Nanobody variants against a HigA family antidote protein

The target is an addiction module antidote protein of the HigA family, from Pseudomonadota.

Target sequence: MPMHDPPHPGQSLREDILPAINMSISALALHLGYSRGQLSTIINGHAGISAELAYRLELAGLGNARMWLAMQAAYDLWQAEHREHPPIKRLHVSQ

Starting nanobody sequence: QLQLVESGGGLVQAGGSLRLSCTASGSAIGMGWFRQGPGKEREFVAYIFMRRGLIYYADSVKGRFTISRDNAKNTLYLQMNSLKSEDTAVYYCAAFDLGDPNGMVWGKGTRVTVSS

In silico complex, binder last:
């Protein structure tokens, strides 16, 4: 089975959740106490879902906070694994 | 109200495989799997959003578990390969349903035990 490239969690907010609740980005941001710009940045994949946003989404009935955070962590790790890095050698620790 | 019924749990040797099923009584925005090991908090395993088919896995299971669906049967599957003792848990099907006042609907769970 090939390695899964997870979508940014904001994509599910934009493509599945917003249409299902029939709300604009602006309306959802207002409901959550976020600025339109903050939420738009996350939904478009340019910022991550913070613990604060994950919890506010749960309070609003839009999923589970630990689910949102786990999805974000999976995305972030995949991105880090597939980015160029300087050479990093394994540390050798004597017993 | 949306209802979820899990099946497919059981005892399996480490390195083995199991396939869990979850049948839903109707449609949902998304469906997925969570698990709760002995003395642990319930944790995310895998999720699929139904409109676009966006799929997410927890890092601990990626490459080993595969979530899939059969829309004709309203059934969600979790194929679990290369099972480890730390995969021992009660596995819960969960669905995101805006018709439910709590947002998330949970099944009763199916027990998976991985022996070494």
């Amino acid at each position: 089975m090939p390695m899964h490239d997870p979508p940014h969690p904001g994509q599910s907010l934009r493509e599945d959740i917003l249409p299902a609740i029939n709300m604009s980005i602006s309306a959802l941001a207002l409901h959550l106490g976020y600025s339109r710009g903050q939420l738009s940045t996350i939904i478009n994949g340019h910022a991550g879902i913070s613990a604060e946003l994950a919890y506010r989404l749960e309070l609003a009935g839009l999923g589970n906070a630990r689910m949102w955070l786990a999805m974000q962590a999976a995305y972030d790790l995949w991105q880090a694994e597939h980015r160029e890095h300087p050479p990093i050698k394994r540390l050798h620790v004597s017993q | 109200q949306l209802q979820l019924v899990e099946s497919g749990g059981g005892l399996v040797q480490a390195g083995g495989s199991l396939r869990l099923s979850c049948t839903a009584s109707g449609s949902a925005i998304g469906m997925g799997w969570f698990r709760q090991g002995p003395g642990k908090e319930r944790e995310f395993v895998a999720y699929i959003f139904m409109r676009r088919g966006l799929i997410y896995y927890a890092d601990s299971v990626k490459g080993r578990f595969t979530i899939s669906r059969d829309n004709a049967k309203n059934t969600l599957y979790l194929q679990m390969n290369s099972l480890k003792s730390e995969d021992t848990a009660v596995y819960y099907c969960a669905a995101f349903d805006l018709g439910d006042p709590n947002g998330m609907v949970w099944g009763k769970g199916t027990r998976v035990t991985v022996s070494s």

All structures here are computer models, and all binding effects are predicted from them rather than measured.

1. Does the binder double swap I29V/M104E give the target a stronger partner than the starting design? Prediction: yes, a stronger partner. Binder V29 touches target A20, as isoleucine did. Binder M104 lay against target loop residue G63, whereas E104 hydrogen-bonds to neighboring N64. This trial cannot divide the credit, and both swaps enter the template, the best design so far.

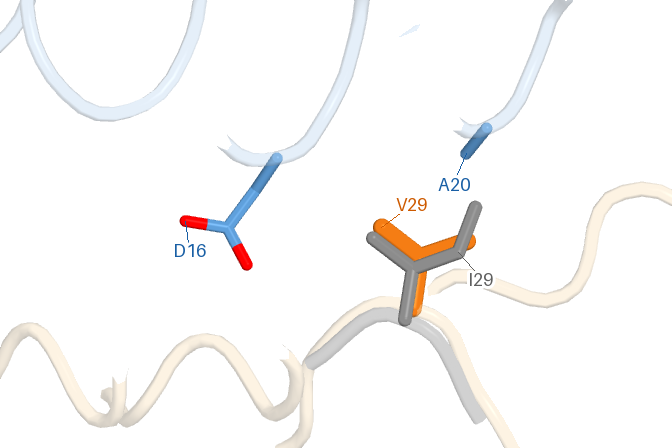
I29V beside target D16 and A20, with the old side chain gray, the new one orange and target residues blue. Only one of the repeated predictions is pictured each time, with dashes for its possible hydrogen bonds; only those that persist from model to model count as bonds in the text.

2. Does the R52S variant represent an improvement in binding? Prediction: yes, an improvement. The binder gives up a salt bridge to target E15, keeps its backbone hydrogen bond to D16 and adds one from the serine hydroxyl. Binder R51 also reaches target P19, although some contacts elsewhere lapse. A short polar side chain may fit this helix better. R52S joins the template.

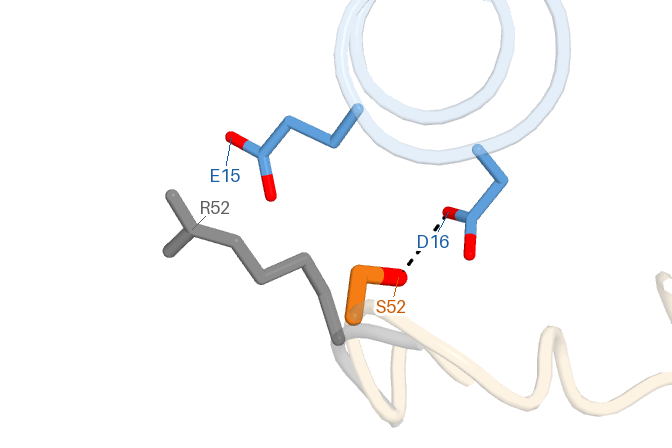
R52S beside target E15 and D16.

3. Will the target be bound less tightly after Y56L? Prediction: yes, far less tightly. Binder Y56 rests against target P7, H8, P9, S12 and M71 and hydrogen-bonds to the H8 backbone. The leucine variant cannot be placed reliably, so a need for the flat ring is only an inference. The template stands.

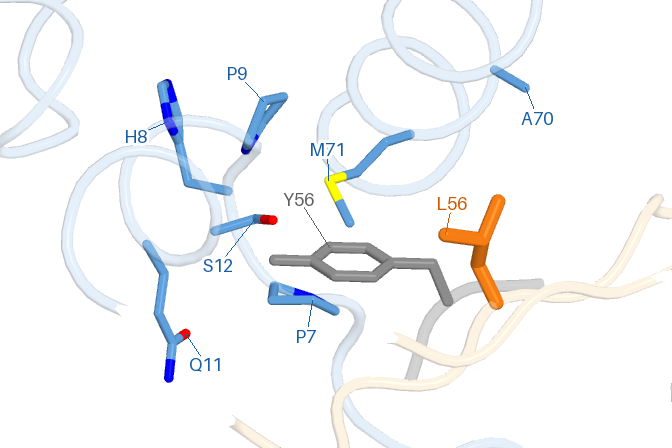
Y56L among target P7, H8, P9, S12 and M71.

4. Does F49R/Y56I give the target a stronger partner than the template? Prediction: no, a much weaker one. The swaps remove both the binder's F49 ring, which meets target S12 and D16, and its Y56 ring. No dependable model of the complex emerges, and neither swap can be blamed alone. Both are dropped.

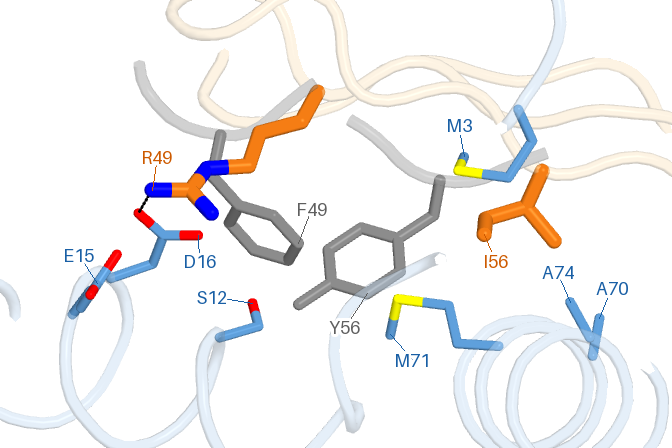
F49R/Y56I near target S12, E15, D16 and M71.

5. Is F49L an improvement in binding? Prediction: no, a large regression. Binder L49 still touches target S12 and D16, so the contacts do not explain the loss. Perhaps leucine fills the space less well than a broad ring. The template keeps F49.

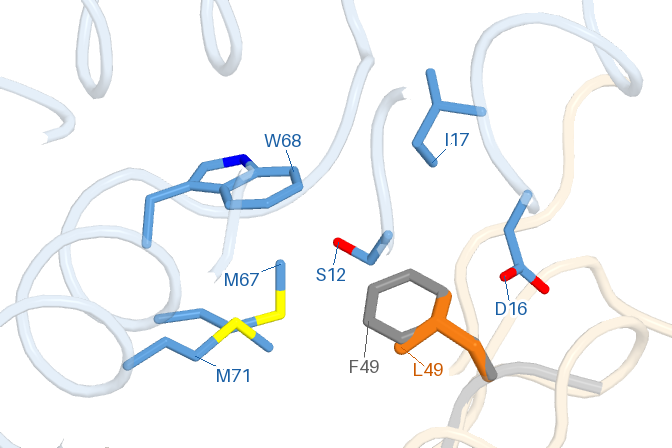
F49L near target S12, D16, W68 and M71.

6. Will the target be held less tightly after F96I? Prediction: no, more tightly. Binder F96 touched target I17, G61 and L62, while I96 sits against loop residues L62 and G63. Binder F49 now reaches target W68, and binder E104 meets target G63. A more compact hydrophobic side chain may let these neighbors settle closer. F96I joins the template.

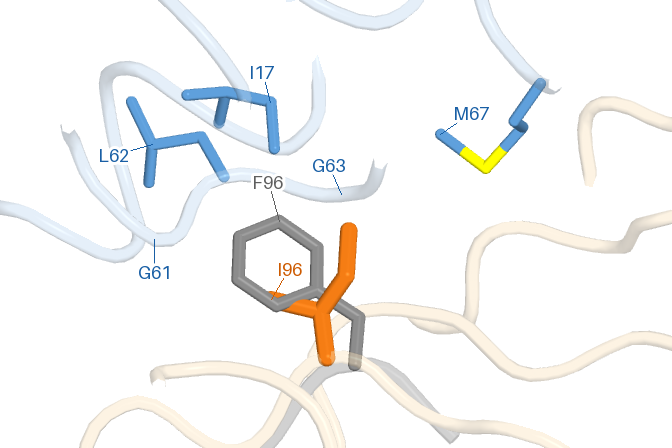
F96I beside target I17, G61, L62 and G63.

7. Does F49N make the nanobody a stronger partner? Prediction: no, a weaker one. Binder N49 hydrogen-bonds to target S12 and stays against D16, but lacks the ring's contacts with W68 and M71. The new bond apparently cannot make up for the lost nonpolar surface. The template is unchanged.

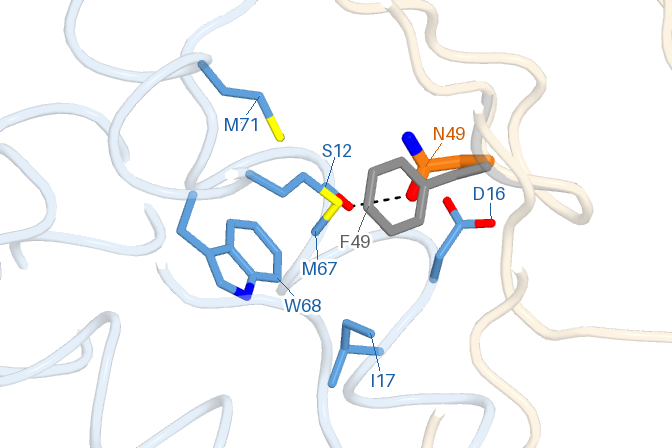
F49N near target S12, D16, W68 and M71.

8. Does the F49W variant improve binding? Prediction: no; binding is neither better nor worse. Binder W49 keeps phenylalanine's partners, adds target I17 and M67, and hydrogen-bonds to S12. The site seems to accept a larger aromatic ring without rewarding it. F49 stays.

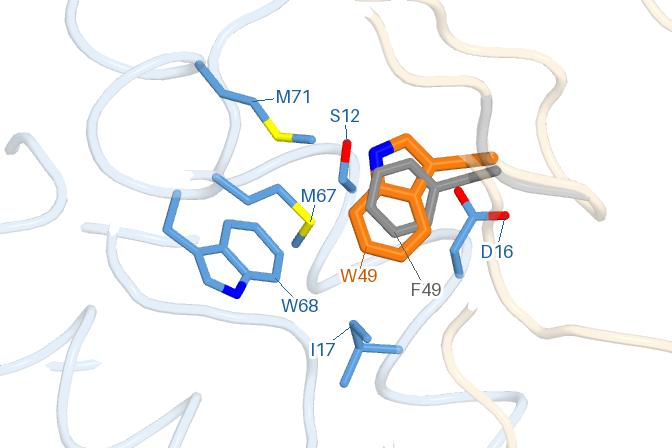
F49W among target S12, D16, I17, M67, W68 and M71.

9. Will the target be bound less tightly after E104H? Prediction: no, about equally tightly. Binder H104 still touches target G63 but loses the hydrogen bond to N64, and the salt bridge from binder K62 to target E81 also disappears. Neither link appears essential. The template retains E104.

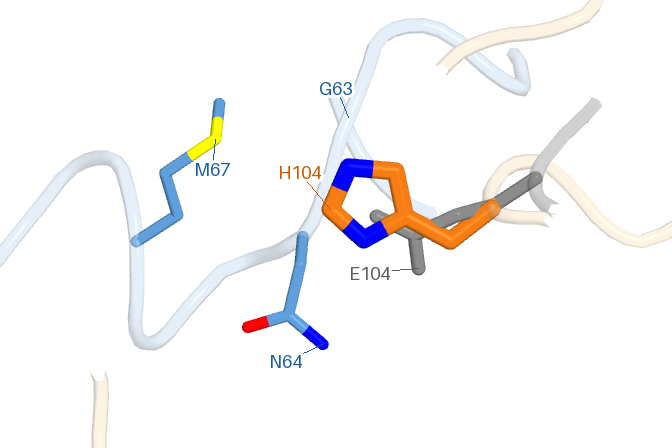
E104H beside target G63, N64 and M67.

10. Does Y47M give the target a stronger partner? Prediction: no, an equivalent one. Either binder side chain leans on M67 in a target helix, which suggests that nonpolar contact suffices here, with or without a ring. Y47 remains.

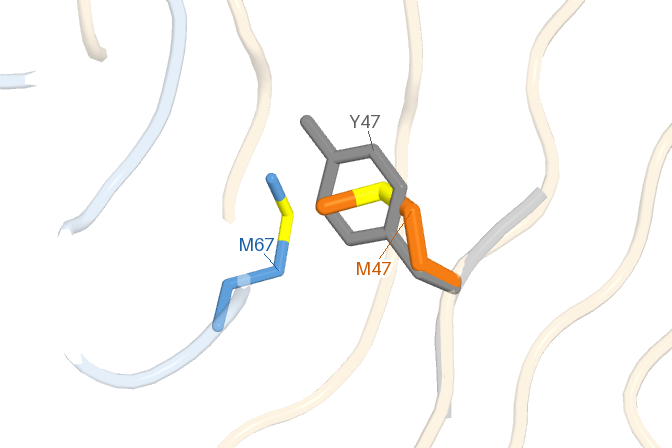
Y47M beside target M67.

11. Does Y56R represent an improvement in binding? Prediction: no, a large regression. Binder R56 keeps target P7, M71 and the H8 backbone bond, and hydrogen-bonds to S12, but no longer covers P9. Binder F44 also parts from target M71, and binder L54 from target P7. A flexible, charged chain seems a poor substitute for the ring. The swap is dropped.

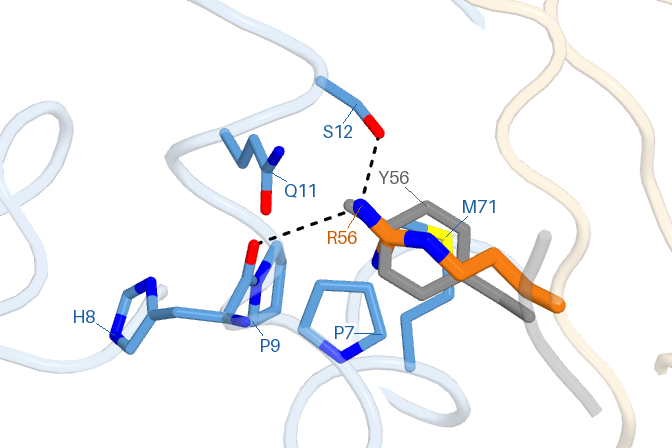
Y56R among target P7, H8, P9, S12 and M71.

12. Will the target be held less tightly after I96G? Prediction: yes, less tightly. Without a side chain, binder position 96 loses target L62 and G63, and binder E104 lets go of target G63 and N64. Although isoleucine outranks the larger phenylalanine, this loop probably needs some hydrophobic bulk against it. I96 stays.

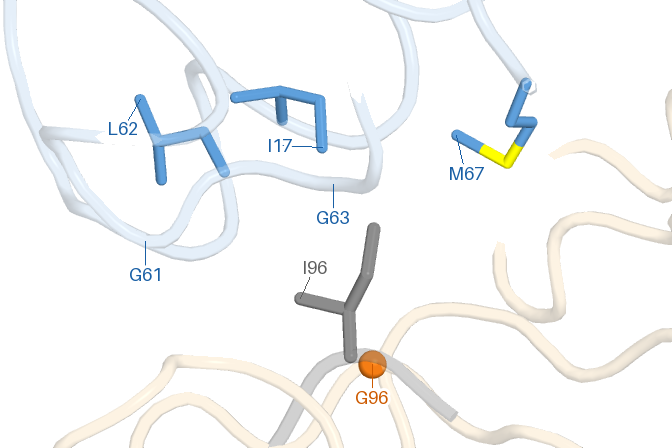
I96G beside target I17, G61, L62 and G63.

13. Does V29I give the target a stronger partner than the template? Prediction: no, an equivalent one. Both binder residues touch target D16 and A20. This neutral reversal points to M104E as the likelier source of the first trial's gain, though the template has changed since. V29 is kept.

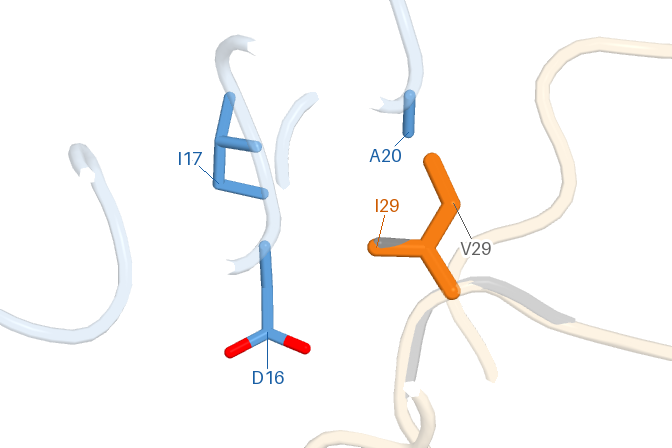
V29I beside target D16, I17 and A20.

14. Is the F49H/Y56F variant an improvement in binding? Prediction: no, a large regression. Binder H49 hydrogen-bonds to target S12 but loses W68 and M71, much as asparagine did. Binder F56 keeps most of tyrosine's contacts but, lacking the hydroxyl, loses target H8 and the bond to its backbone. Either swap or both could be responsible, and neither is kept.

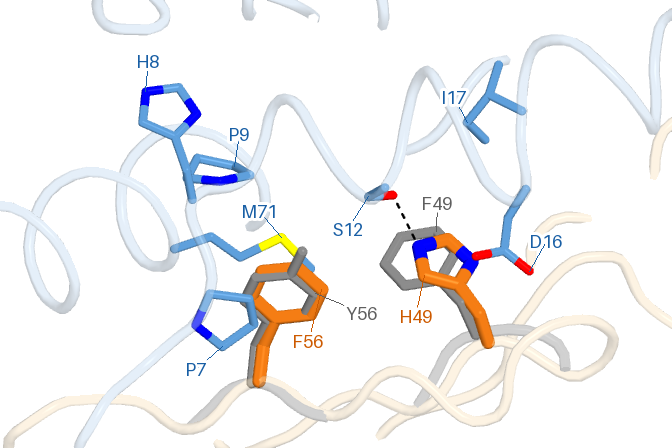
F49H/Y56F near target P7, H8, P9, S12, D16 and M71.

15. Will the target be bound less tightly after Y56H? Prediction: no, about equally tightly. Binder H56 lies against target P7, P9 and M71 and hydrogen-bonds to S12 in place of H8. Since arginine keeps the H8 bond yet fares badly, the ring probably matters more than that bond. The template keeps Y56.

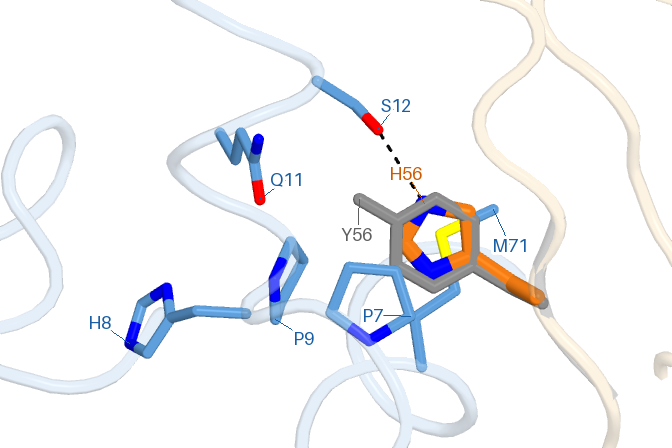
Y56H among target P7, H8, P9, S12 and M71.

16. Does S52N/Y56L make the nanobody a stronger partner? Prediction: no, a much weaker one. The binder loses the serine that bonds to target D16 and the ring that covers target P7 and P9, and its placement becomes too uncertain to assign contacts. Y56L alone causes a large drop, so the effect of S52N is unknown. The template stands.

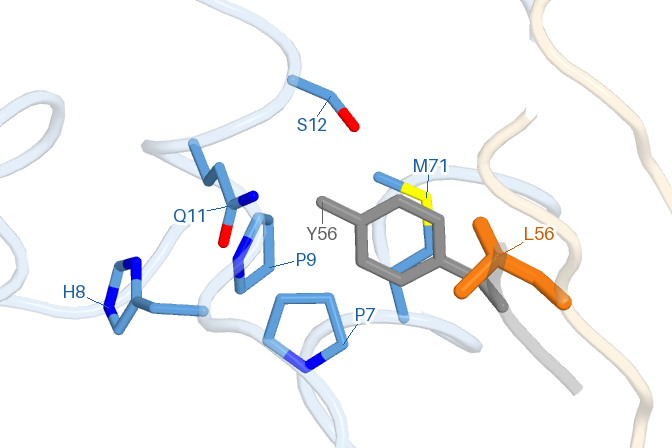
Y56L among target P7, H8, P9, S12 and M71.

The best design overall carries I29V/R52S/F96I/M104E. It is predicted to bind far better than the start, and its interface is modelled with confidence.

Final sequence: QLQLVESGGGLVQAGGSLRLSCTASGSAVGMGWFRQGPGKEREFVAYIFMRSGLIYYADSVKGRFTISRDNAKNTLYLQMNSLKSEDTAVYYCAAIDLGDPNGEVWGKGTRVTVSS

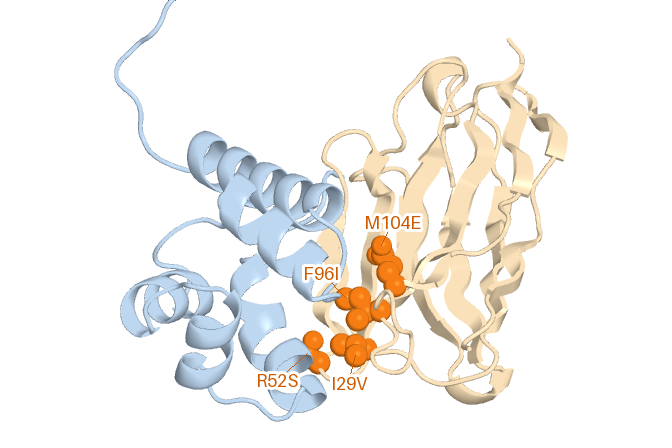
The final complex, with the target pale blue, the binder pale orange and side chains that differ from the start as orange spheres.

The predictions favor aromatic rings at two binder positions. Position 56 takes tyrosine or histidine, set against target P7, P9 and M71 with a hydrogen bond nearby. Position 49 takes phenylalanine or tryptophan, spanning from target S12 and D16 to W68 and M71.

Around these, the models prefer serine to arginine at binder position 52, facing target D16, and a medium-sized hydrophobic residue, isoleucine, at 96, facing target L62 and G63. Other binder positions are more forgiving: glutamate or histidine serves at 104, valine or isoleucine at 29, and tyrosine or methionine at 47. The swaps to avoid are leucine or arginine at 56, leucine or asparagine at 49, and glycine at 96. At both ring positions, an added hydrogen bond is not predicted to compensate for losing the ring.